# Recognition of a Corynebacterium acyl carrier protein by a minibinder

The target was an acyl carrier protein from Corynebacterium: MASLQDQLLKLQSDQPSSNSQEEATAFSRVCAVLKRVGLDPEEITPDTVLEDAGVDSLDRIEITVRLEQESGIELHDADVFPARTVHDLMQLIDQ

The starting design was an 88-residue minibinder: SRELVERLKRVLVDFVPVEVNFVDGDSLDESIDALKRIVKENNIPVVRIAADLIIKIMREGPNDREKARKKIRKVLKEFEKTIDELAQ

A model of the two together, with the target as the first chain:
């Protein structure tokens, strides 16, 4: 019972509550993009490892293009290629 | 040569938005024009071959753009593999 709620509380404790809406927006935008490259958004969390989920180098280029389209923030493939987790992608667009 | 490898990596990055925009609904003519501009700007045989294959795929599958996307991705993966082999 409490294990899932404990995991959510730990995730929230790393973020001030005033930033929670911006983080949720970044997560939903990243999930929408990852859905376009074939991931199931219901199975994605911020801790999801992109390589383990099947994200390859061409996917990362598409993610760059689509995240720029979604966020309006200029991104380059050099910004996205080092990203390991979904959380890393969220940070690219959470300015 | 490293200059050739870097140029081909940039071409790979330029190909992807064309495929994305095609899947998202760009007209066939807009997509072909974009590919022809990439070939013109990078007058290299492997670039022309990849672009011609992508154009052929786009013309064959106007009714199922997701099927075309999968075929285009195979072309792009072979292009990337060629870059990797040249980089060794």

The site was mostly helical. Target residues L58, I61 and V65 formed a hydrophobic patch, accompanied by the acidic D56, D59, E62 and D77, the basic R36 and R66, and the polar S57 and Q69. The binder faced this surface with helices 1 and 4.

All structures and effects on binding were computed, and none was measured. Each candidate carried one mutation and was compared with the template, the best design up to that point.

## V23→D

For the V23→D variant, the predicted strength of binding fell sharply, and the mutation was dropped. V23, on binder helix 1, had only grazed target R36. Aspartate might have paired with that arginine, but no reliable bound arrangement emerged. So slight a contact did not explain the loss, although a new charge beside binder D24 may have been unfavorable.

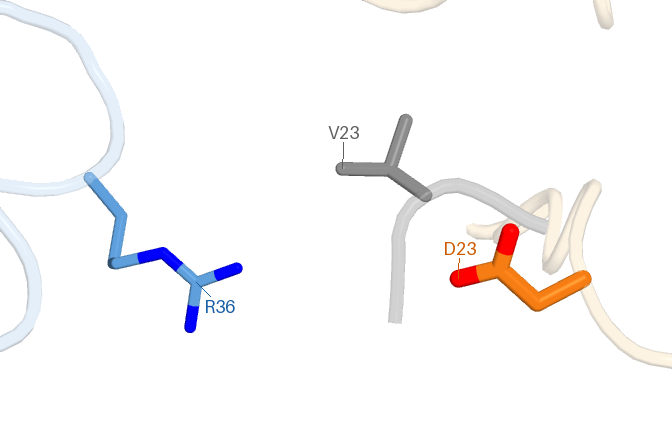
V23→D is overlaid on the template's pose near target R36, with the old side chain gray, the new one orange and the target residue blue. Throughout, dashed lines are the polar contacts of just the one model drawn; only those that persist from model to model count as bonds in the text.

## R69→K

With R69→K in place, the binder was predicted to outperform the template, and this candidate became the new template. On binder helix 4, both arginine and lysine formed a hydrogen bond to the backbone of target R36 and a salt bridge with target E62. The unchanged contacts left the gain unexplained, though the smaller charged group of lysine may have fitted more easily between its partners.

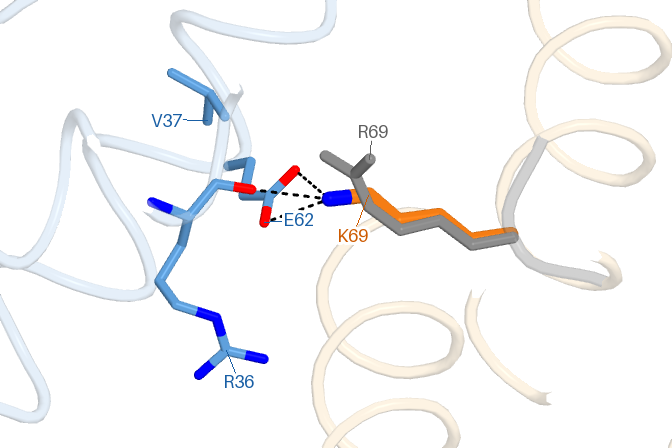
R69→K is shown with target R36, V37 and E62.

## R73→Y

The R73→Y variant was compared with the template, and its modelled binding was judged worse. R73, on binder helix 4, had rested against target L58 and formed salt bridges with target D59 and E62. Tyrosine preserved the packing and made hydrogen bonds to target D56 and D59. These neutral bonds apparently replaced only part of the attraction between a cation and an acidic surface, and arginine was retained.

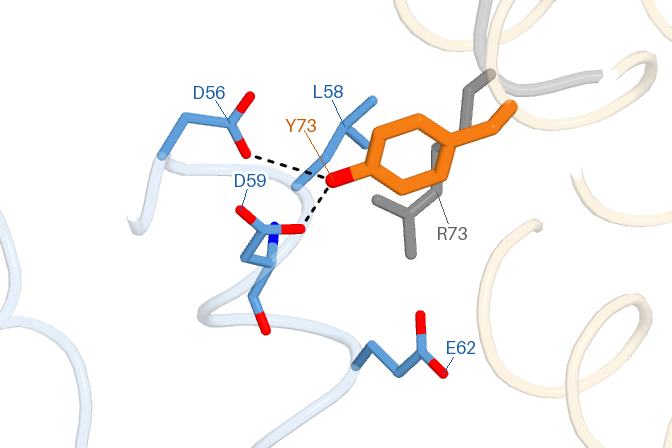
R73→Y is shown with target D56, L58, D59 and E62.

## R73→E

R73→E was predicted to render the binder far less potent than the template, and it was set aside. Whereas arginine had paired with target D59 and E62, the candidate could not be placed on the target with confidence. A carboxylate facing those acids probably turned attraction into repulsion.

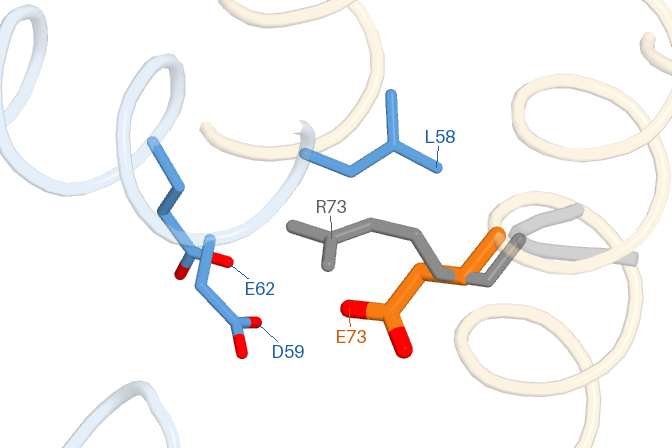
R73→E is overlaid on the template's pose beside target L58, D59 and E62.

## R73→F

Following R73→F, computed binding was greatly reduced, so the template stood. No dependable complex was obtained. Phenylalanine could in principle have covered target L58, but it offered the nearby acids neither arginine's charge nor tyrosine's hydroxyl. The milder loss with tyrosine suggested that a polar tip mattered here.

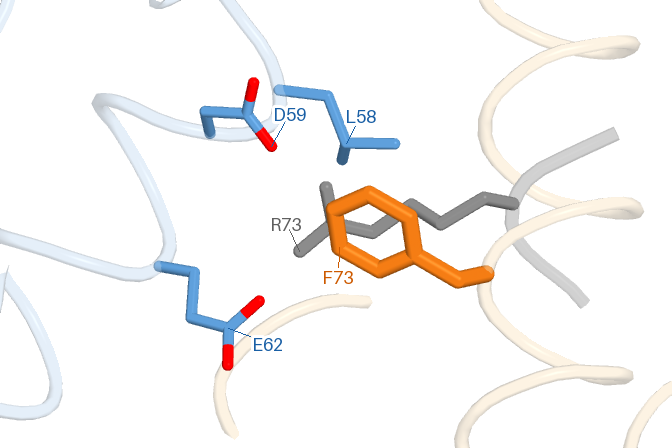
R73→F is shown with target L58, D59 and E62.

## K69→Q

For the K69→Q variant, the expected strength of binding shrank greatly, and lysine was kept. Glutamine merely brushed target E62, giving up both the salt bridge and the hydrogen bond to the backbone of target R36. On helix 1, binder L12 also lost its contact with target L58. The charge at binder position 69 therefore seemed to help seat the wider interface.

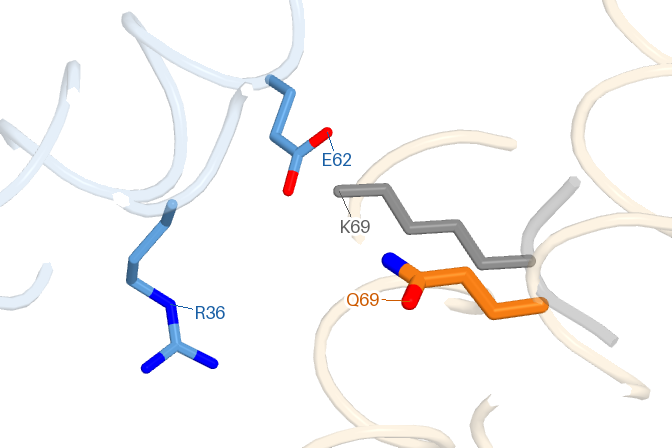
K69→Q is shown with target R36 and E62.

## D24→V

With D24→V in place, the binder fell far below the template in predicted binding, and the candidate was discarded. D24, on binder helix 1, had formed salt bridges with target R36 and R66, whereas the variant had no well-defined position on the target. Valine presumably left both arginines without their partner, and its branched side chain is also not ideal in a helix.

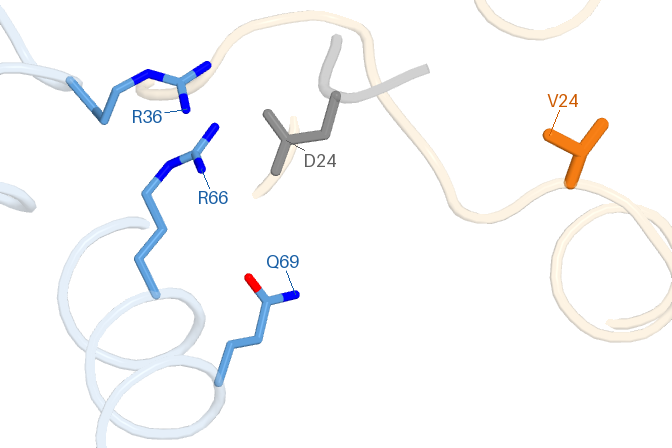
D24→V is overlaid on the template's pose near target R36, R66 and Q69.

## V20→W

The V20→W variant was assessed against the template, and its computed binding was judged far worse. V20, on binder helix 1, had nestled against target E62, V65 and R66. With tryptophan, no convincing binding mode remained. The large indole probably could not fit a space suited to valine, which stayed in the template.

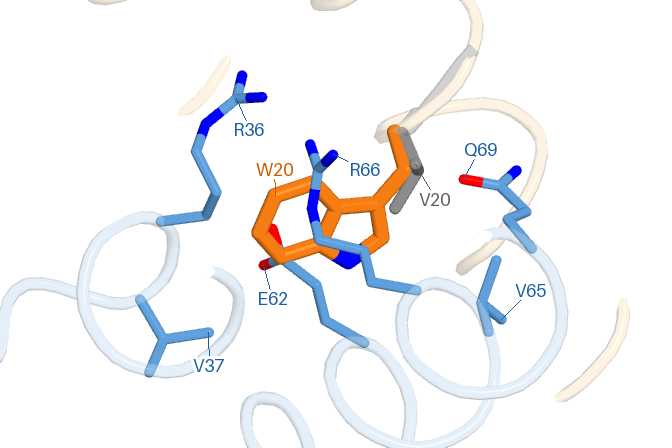
V20→W is overlaid on the template's pose among target R36, V37, E62, V65, R66 and Q69.

## D24→N

D24→N was expected to leave the binder less potent than the template, and it was not adopted. Asparagine exchanged the salt bridges with target R36 and R66 for hydrogen bonds to target R66 and Q69. Because it has nearly the shape of aspartate, the loss pointed to the value of the negative charge. Its polar contacts may explain why it fared better than valine.

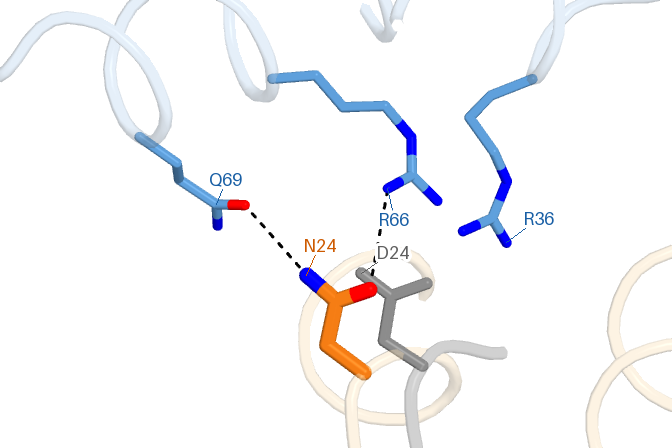
D24→N is shown with target R36, R66 and Q69.

## V16→K

Following V16→K, predicted binding was severely reduced, and valine was retained. V16, on binder helix 1, had lain against target I61 and E62. Although lysine might have reached that glutamate, the candidate's placement became uncertain. Burying a long, charged side chain against I61 probably cost more than an ion pair could repay.

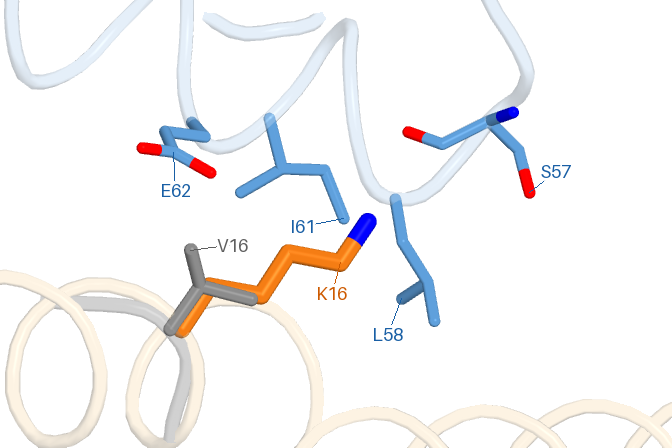
V16→K is overlaid on the template's pose beside target S57, L58, I61 and E62.

## E80→G

For the E80→G variant, the modelled strength of binding dropped steeply, leaving the template unchanged. E80, on binder helix 4, had made a hydrogen bond to target S57, and with glycine no trustworthy complex was found. Glycine removed that bond and may also have loosened the helix, but this candidate could not separate the two effects.

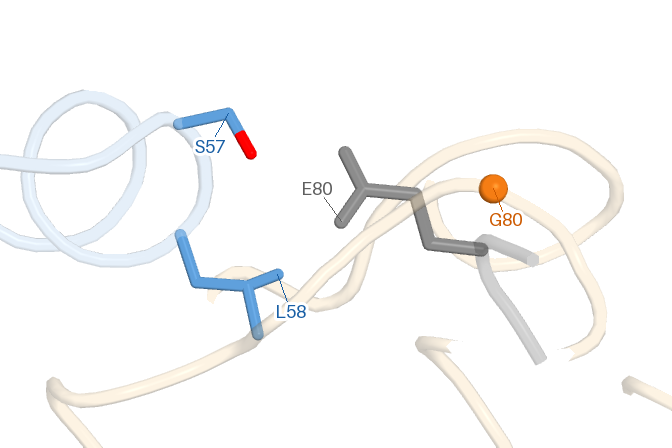
E80→G is overlaid on the template's pose near target S57 and L58.

## R73→I

With R73→I in place, the binder was predicted to underperform the template by a wide margin, and the mutation was rejected. Isoleucine still contacted target L58, but the salt bridges with target D59 and E62 were gone. Hydrophobic packing alone thus appeared insufficient at a position bordered by acids.

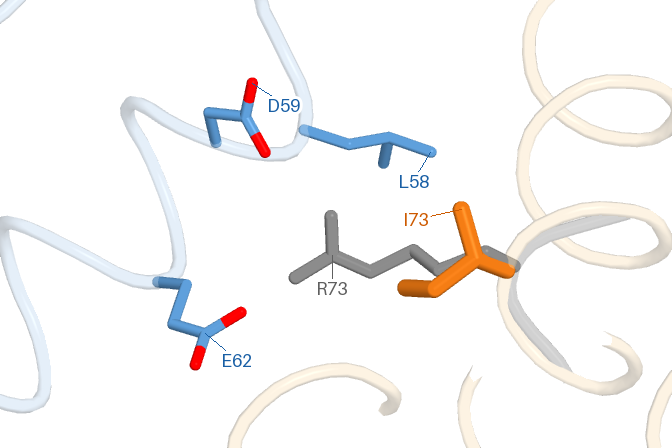
R73→I is shown with target L58, D59 and E62.

## K69→H

The K69→H variant was weighed against the template, and its predicted binding was judged much worse. In place of lysine's hydrogen bond and salt bridge, histidine made only glancing contact with target R36, E62 and R66. Binder L12 and K77 also parted from target L58, and binder E80 lost its bond to target S57. Shorter and mostly neutral, histidine probably lacked the reach and charge to anchor this region, much as glutamine had. Lysine remained.

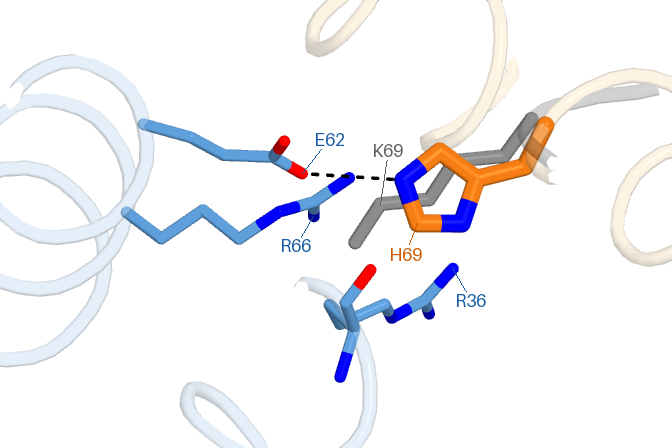
K69→H is shown with target R36, E62 and R66, with the old binder overlaid on the new pose.

## D26→E

D26→E was predicted to make the binder more potent than the template, and it was carried forward alongside R69→K. Position 26 lay in a binder loop, where neither residue made a persistent contact with the target. The contacts did not account for the gain, although an indirect effect on the loop's shape was possible.

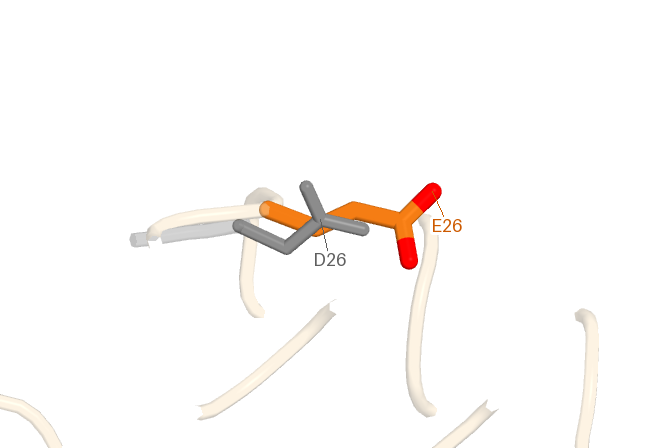
D26→E is shown with no target residue close enough to be drawn.

## E19→M

Following E19→M, computed binding was enhanced, and the candidate became the template. E19, on binder helix 1, had held a negative charge close to target E62, whereas methionine touched that residue only lightly. Binder R73 also shifted a salt bridge from target E62 to target D56. Relief of repulsion seemed a likelier cause of the gain than new packing.

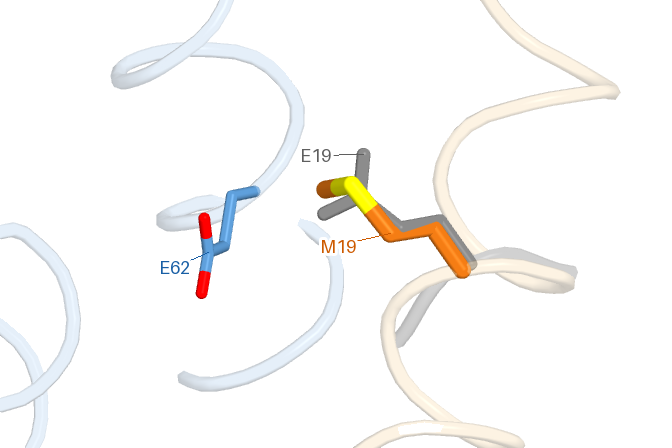
E19→M is shown with target E62.

## E66→K

For the E66→K variant, the predicted strength of binding stayed about the same, and the template was kept. E66, on binder helix 4, had formed a salt bridge with target R36, while lysine found no lasting partner. That bridge apparently contributed little, perhaps because binder D24 also paired with the same arginine.

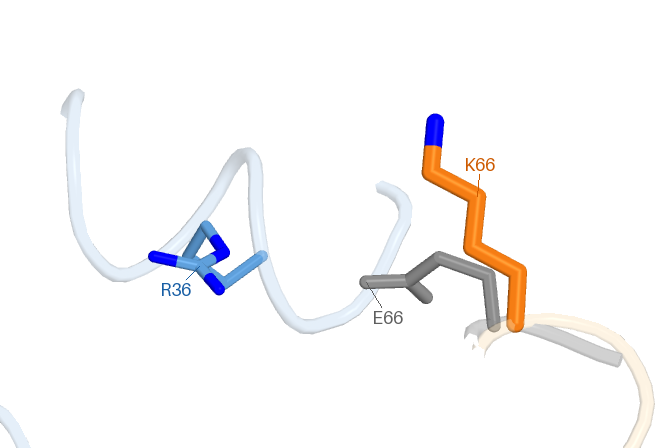
E66→K is shown with target R36.

## E19→M/D26→E/R69→K

The best design combined E19→M/D26→E/R69→K. It was predicted to bind far better than the starting design, and its interface was modelled with confidence.

Its sequence was: SRELVERLKRVLVDFVPVMVNFVDGESLDESIDALKRIVKENNIPVVRIAADLIIKIMREGPNDREKAKKKIRKVLKEFEKTIDELAQ

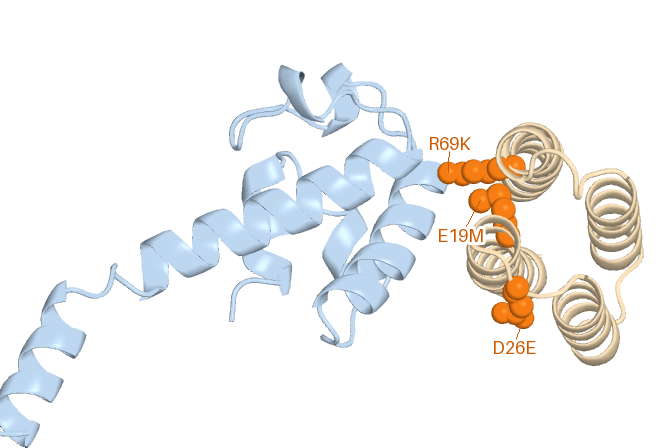
The final complex is shown with the target pale blue, the binder pale orange and the side chains that differ from the start as orange spheres.

## What the predictions favored

On binder helix 1, the predictions favored compact hydrophobic side chains at positions 16 and 20, against the surface formed by target I61, E62 and V65. Binder L12, V13 and P17 extended the packing, and N21 bonded to target Q69, although none of these was varied. Position 24 was best served by an acid facing target R36 and R66, while neutral methionine was preferred to glutamate at position 19, near target E62. In the binder loop, glutamate was favored at position 26 for reasons that remained unclear.

On binder helix 4, the predictions favored long, positively charged side chains: lysine at 69, between target E62 and the R36 backbone, and arginine at 73, covering target L58 while reaching the acids. Binder L76 and K77, also unvaried, shared the contact with L58, and glutamate at 80 engaged target S57. Binder position 66 tolerated a charge reversal, so not every salt bridge appeared equally important.

The changes to avoid were lysine at 16, great bulk at 20, aspartate at 23, glycine at 80, and loss of the charge at 24, 69 or 73. At 24 and 73, neutral residues that formed hydrogen bonds softened the predicted loss but did not match the charged ones.